Client: A tyrosine sits among leucines and a valine at this largely helical site on the phospholipid transport system transporter-binding protein of Brachymonas denitrificans.

The target sequence is: MTTREPSAGSTPVISLALPARLDATNAGTVTQALMARLREGGQGQQAQVDASALQSFDSSALATLLALQRQAMERGASLHLHAAPLRLVELARLYGVHELLLPAPAAQPA

The starting minibinder, 90 residues long, is: SSERYKRLFREAFEALDPLVKEMLKGPREVAESEEASEEVVRGAFDTLLSILAISYGLIDLIDPNIEKMSEDELEEIKEKIVKRIKEMRQ

The two are predicted to dock like this:
Amino acid sequence: MTTREPSAGSTPVISLALPARLDATNAGTVTQALMARLREGGQGQQAQVDASALQSFDSSALATLLALQRQAMERGASLHLHAAPLRLVELARLYGVHELLLPAPAAQPA
Amino acid sequence: SSERYKRLFREAFEALDPLVKEMLKGPREVAESEEASEEVVRGAFDTLLSILAISYGLIDLIDPNIEKMSEDELEEIKEKIVKRIKEMRQ
């Protein structure tokens, strides 16, 4: 370590990319791989799940996201879900896990 | 009629850590809803099982034909789930 620091105002965030397909046939393998990436990060390091590539999924995708959320919380961090397809958000709401996966919808519909 | 799912879930639920219990509340409320369609209820039970399997590495124990299992097979699955959950919490 020198006295030089990276640019202030930005902390590295672990980015976990979801594959284009995430369903019962591959959710276990995908979850294990992404959890391994979380473990490579430092304690308390924030994480983001990037869902921009996700095209095909079932309810197993929710379970993957919840398992990642659980591990991040155990490591003292939060997990931010980025670019979730509208159908994934609707599925999370349908099965009652929306608030756990998307804890900061900036405005409640009201 | 998903009494076998309800029994398996109840017994496994007592062994769950607090974060997983919180994750299951939503799907459980949907699965127990009298207003939800049968398709939605079934999807909620599938979600419950997926959360358990993925959180505890039990995906190979999820069987969509669980309602056709004998009582002995169901008890065996319950015991494996509880055992695995306890091992992961140590």

How should I read the effects of changes to the binder?

Consultant: Structures and outcomes alike come from a model that predicts and scores the interface, and none is confirmed by experiment. Each trial is compared with the best design so far, the template.

Client: The first trial is I59T, at a loop isoleucine with no steady target contact. What happens?

Consultant: It is a better predicted binder and becomes the template. Thr59 rests against target Gly28, where a smaller side chain may fit more easily. Elsewhere, binder Leu19 and Pro64 reach target Glu74 and Thr25 respectively, while binder Glu67 nears the target's similarly charged Asp58.

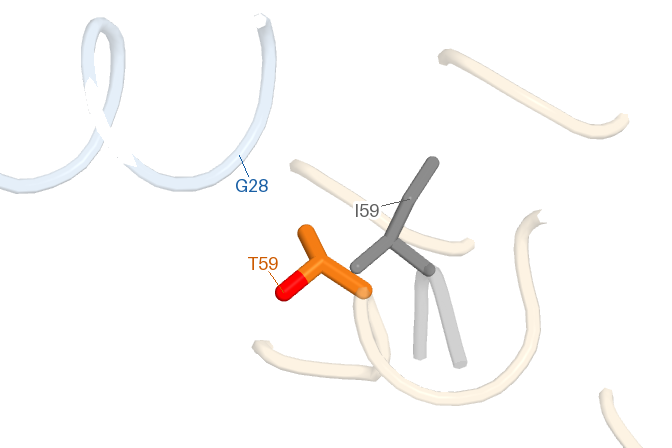
I59T beside target Gly28, with the old side chain gray, the new one orange and the target blue. Only one of the repeated predictions is pictured each time, with dashes for its possible hydrogen bonds; the text goes by what most predictions agree on, which may be fewer bonds.

Client: And D17M/G43L? Binder Asp17 forms a salt bridge with target Arg70, and binder Gly43 grazes target Tyr95.

Consultant: Predicted binding is far weaker, with no reliable placement of the binder. Losing the charge pair or crowding the tyrosine could be responsible.

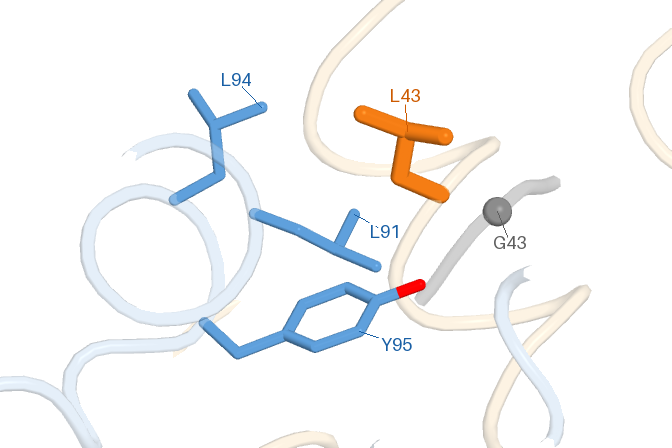
G43L with target Leu91, Leu94 and Tyr95.

Client: M23H/G57Y replaces a methionine lying against target Leu66, Arg70 and Leu100, plus a loop glycine without a steady partner.

Consultant: That pair is inferior by the score, and its pose is uncertain. Histidine may suit those leucines less than flexible, nonpolar methionine does, though neither change is isolated.

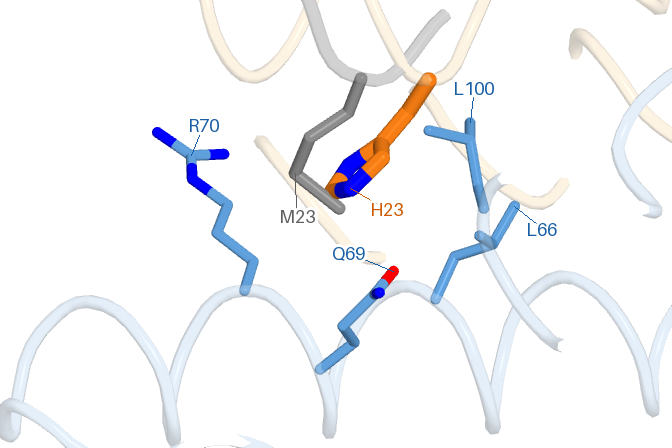
M23H with target Leu66, Gln69, Arg70 and Leu100.

Client: What about D17I/S50M? The aspartate pairs with target Arg70, and the serine brushes target Ser60 and Ala63.

Consultant: It makes a poorer predicted binder, with no dependable structure. Both trials that remove the salt bridge fare badly, hinting that it matters, but each includes a second change.

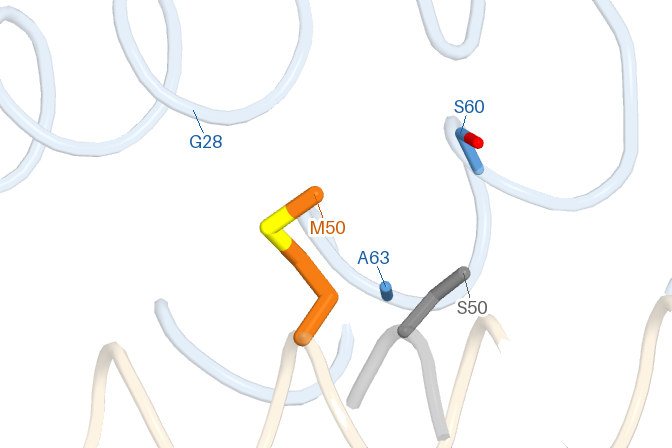
S50M with target Gly28, Ser60 and Ala63.

Client: G26L changes a helix 2 glycine that lightly touches target Tyr95 and Gly96.

Consultant: The variant is predicted to bind far more weakly. Its contacts are unresolved, but there may be no room for leucine so near the target's backbone.

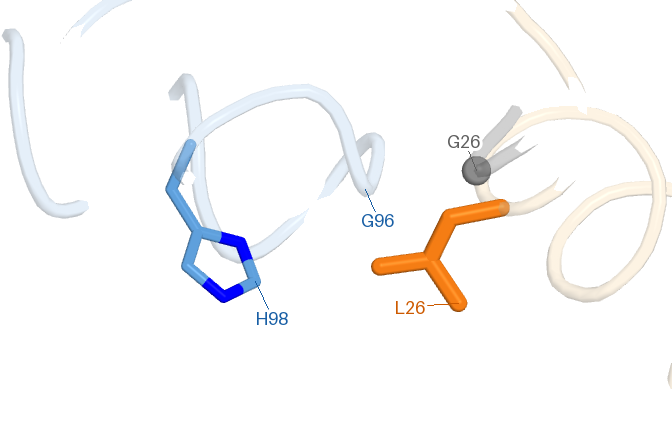
G26L with target Gly96 and His98.

Client: How does V30K/E67L fare? The valine leans on target Tyr95, and the glutamate lies near target Asp58.

Consultant: By the score it is far inferior, and no pose is trustworthy. Placing lysine's charge at a nonpolar contact may outweigh any relief from repulsion between the acids.

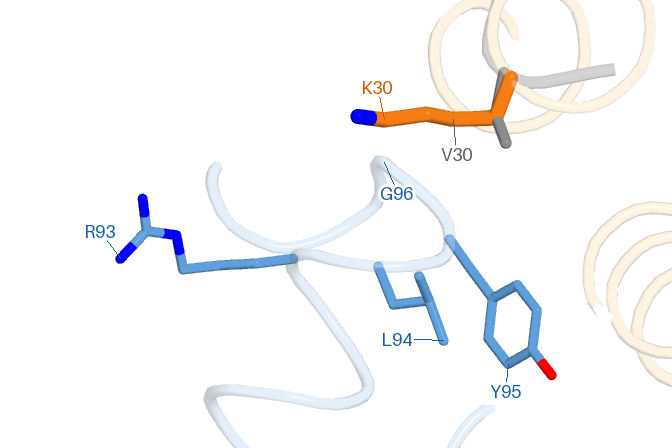
V30K with target Arg93, Leu94, Tyr95 and Gly96.

Client: T47Y/I54T is on helix 3. The threonine skims target Ser59, Leu62 and Tyr95, while the isoleucine sits against target Ala27, Thr31 and Ala63.

Consultant: This is a far poorer predicted binder that cannot be placed confidently. The new tyrosine may fit badly, or losing isoleucine may loosen the nonpolar packing; the pair cannot tell us which.

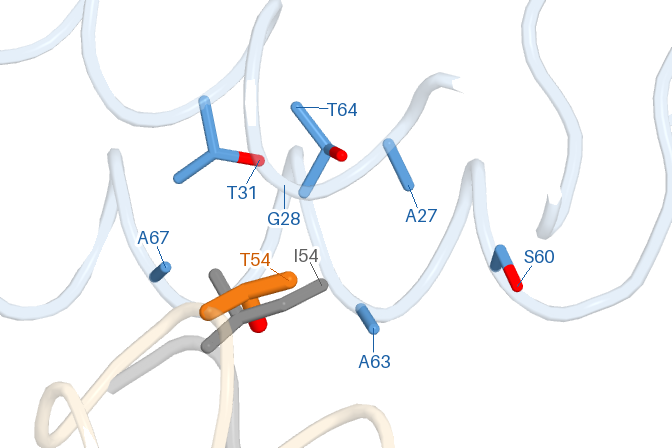
I54T with nearby target residues, including Ala27, Thr31 and Ala63.

Client: And A44S, where the alanine only just reaches target Tyr95?

Consultant: Predicted binding is about the same, so the template stays. Serine touches the tyrosine just as lightly, and binder Pro27 gains contact with target Gly96. One small side chain seems much like the other here.

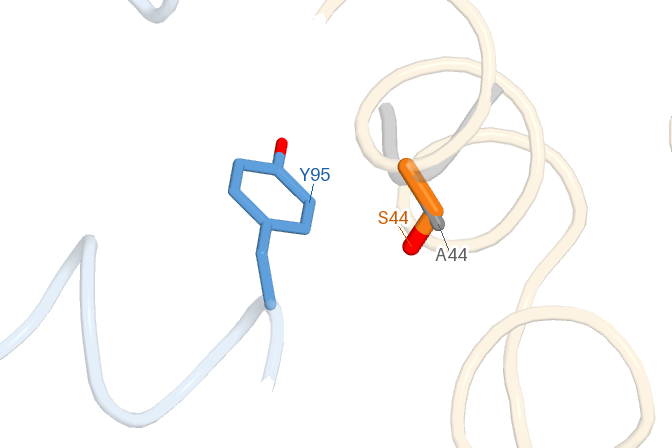
A44S beside target Tyr95.

Client: G43P changes the helix 3 glycine that grazes target Tyr95.

Consultant: It is far inferior by the score, without a credible pose. Proline lacks a backbone hydrogen-bond donor and probably distorts the helix.

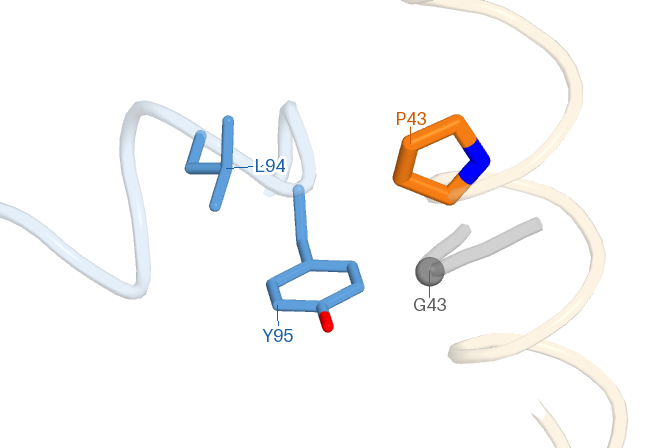
G43P with target Leu94 and Tyr95.

Client: What does D63W do, at a loop aspartate in faint contact with target Ala24?

Consultant: It is predicted to bind more weakly. Tryptophan adds no firmer contact, and binder Leu19, Pro64 and Glu67 part from target Glu74, Thr25 and Asp58 respectively. Its bulk may unsettle the loop.

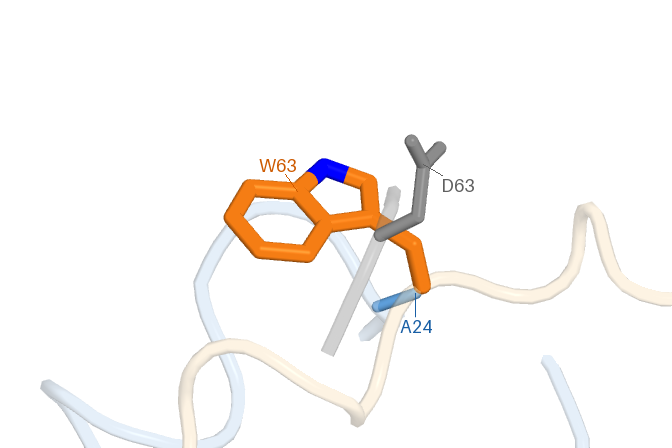
D63W beside target Ala24.

Client: V30H is a single change to the valine resting on target Tyr95.

Consultant: The result is a poorer predicted binder whose placement is unclear. Together with the lysine variant, it suggests that larger, polar side chains suit this spot badly.

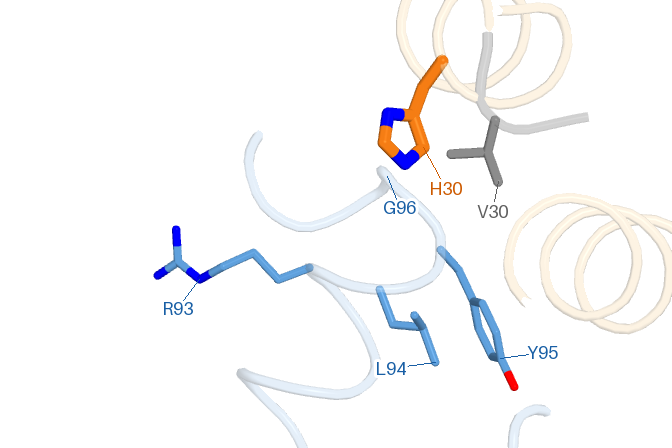
V30H with target Arg93, Leu94, Tyr95 and Gly96.

Client: What about G43P/A44K? Both original residues brush target Tyr95.

Consultant: The combination is inferior by the score, though less so than G43P alone. The binder shifts, and neither new residue holds a steady contact. Binder Pro27, Val30 and Val40 lose target Val97, Tyr95 and Leu94 respectively, perhaps because a distorted helix no longer fits that patch.

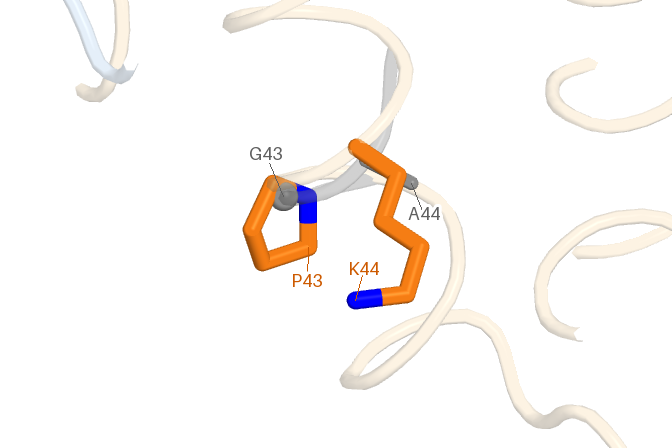
G43P/A44K, with the old binder laid onto the new pose.

Client: A44I/S50H alters two light contacts: the alanine's with target Tyr95, and the serine's with target Ser60 and Ala63.

Consultant: This design is predicted to bind more tightly, and both changes enter the template. Ile44 and His50 press against those same partners, probably filling spare space. Binder Val40 replaces Val30 against target Tyr95, binder Thr47 meets target Ala63, and binder Ser55 makes a hydrogen bond to target Arg70. The credit cannot be divided from this trial.

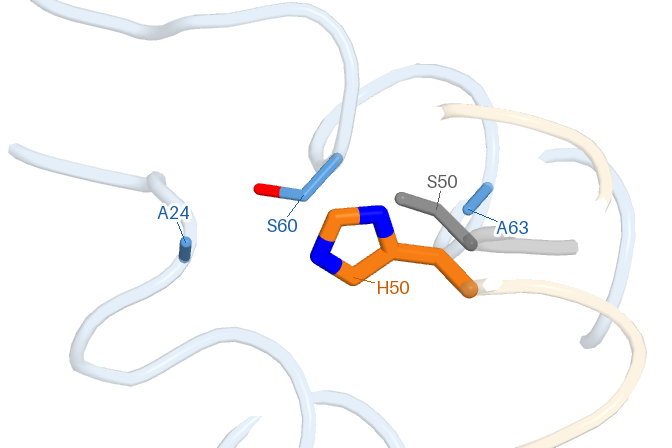
S50H with target Ala24, Ser60 and Ala63.

Client: And L24P, at a helix 2 leucine now touching target Leu66?

Consultant: It gives a far poorer predicted binder with no reliable pose. Proline likely disrupts the helix as well as removing a nonpolar contact.

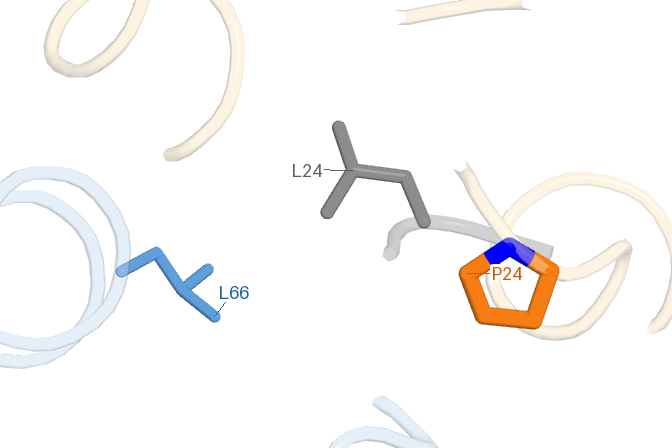
L24P near target Leu66, with the variant laid onto the earlier design's pose.

Client: T47F replaces the threonine that now lies against target Leu62 and Ala63.

Consultant: It is far superior by the score and becomes the template. Phe47 keeps both contacts and adds target Tyr95 and Val97, although binder Val40 leaves that tyrosine and binder Ser55 loses its hydrogen bond. The ring appears to fill a hydrophobic pocket. The trouble with T47Y/I54T may therefore lie in tyrosine's hydroxyl or in the accompanying change.

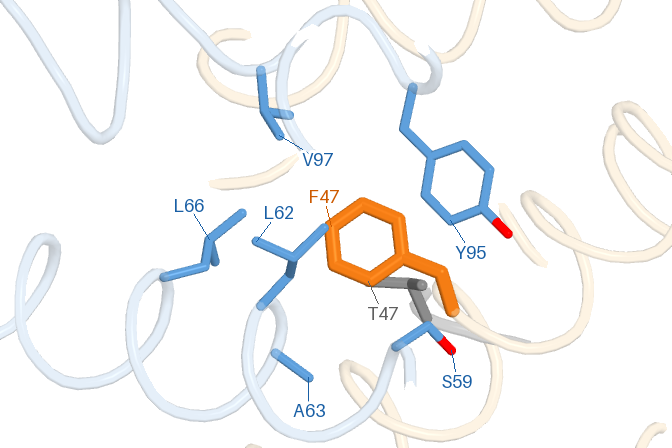
T47F with target Ser59, Leu62, Ala63, Leu66, Tyr95 and Val97.

Client: I44A puts alanine back where isoleucine meets target Tyr95. What follows?

Consultant: Far weaker predicted binding, so Ile44 stays. Alanine hardly reaches the ring, and binder Val30's renewed contact with it does not compensate. This isolates the value of Ile44 in this template, probably as nonpolar cover for the tyrosine.

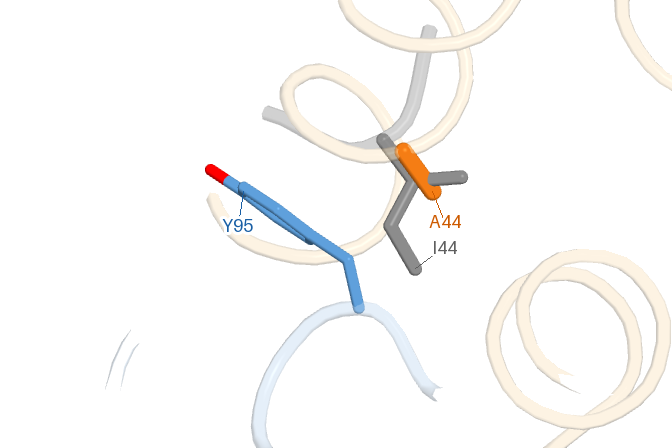
I44A beside target Tyr95.

Client: How about L19E/V20L? Both of these helix 2 residues lie against target Arg70.

Consultant: The pair yields a better predicted binder and is carried forward. Both new residues keep that contact, and Glu19 adds a salt bridge to the arginine despite the target's acidic Glu74 nearby. Binder Phe47 gains target Ser59, while binder Met23 loses target Gln69. The charge pair, leucine's larger surface or both may explain the gain.

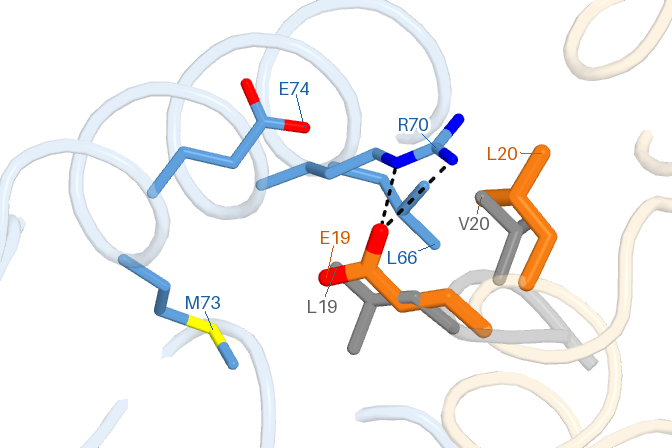
L19E/V20L with target Leu66, Arg70, Met73 and Glu74.

Client: Which design is best overall?

Consultant: The one carrying L19E/V20L/A44I/T47F/S50H/I59T. It is predicted to bind far more tightly than the start, with a confidently modelled interface.

Its sequence is: SSERYKRLFREAFEALDPELKEMLKGPREVAESEEASEEVVRGIFDFLLHILAISYGLTDLIDPNIEKMSEDELEEIKEKIVKRIKEMRQ

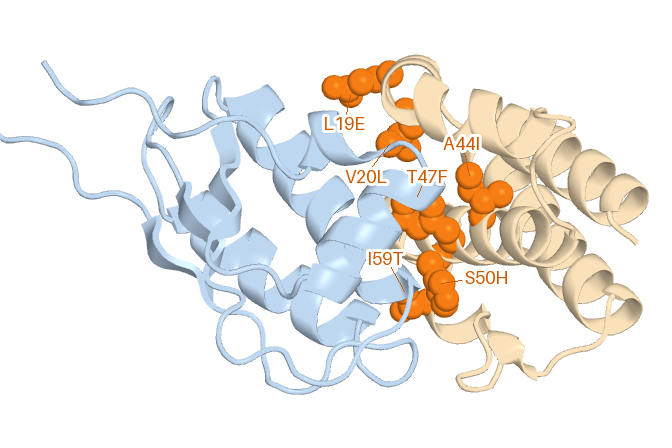
The final complex, with the target pale blue, the binder pale orange and side chains that differ from the start as orange spheres.

Client: So what does this target want from a binder?

Consultant: The predictions favor nonpolar packing around target Tyr95, most clearly from binder Phe47 and Ile44. Binder Met23, Leu24, Pro27, Val40, Ile51 and Ile54 extend that hydrophobic face. Around target Arg70, they favor the binder's acidic Asp17 and Glu19 beside nonpolar Leu20, though that evidence comes from paired changes. The same caution applies to binder His50, which hydrogen-bonds to target Ser60 in the final model. Against target Gly28, they prefer the binder's small Thr59 to isoleucine.

They also favor keeping binder Gly26 and Gly43, the latter making a backbone hydrogen bond to target Tyr95. On the binder, they argue against proline in the interface helices, large polar residues at position 30 and tryptophan at position 63.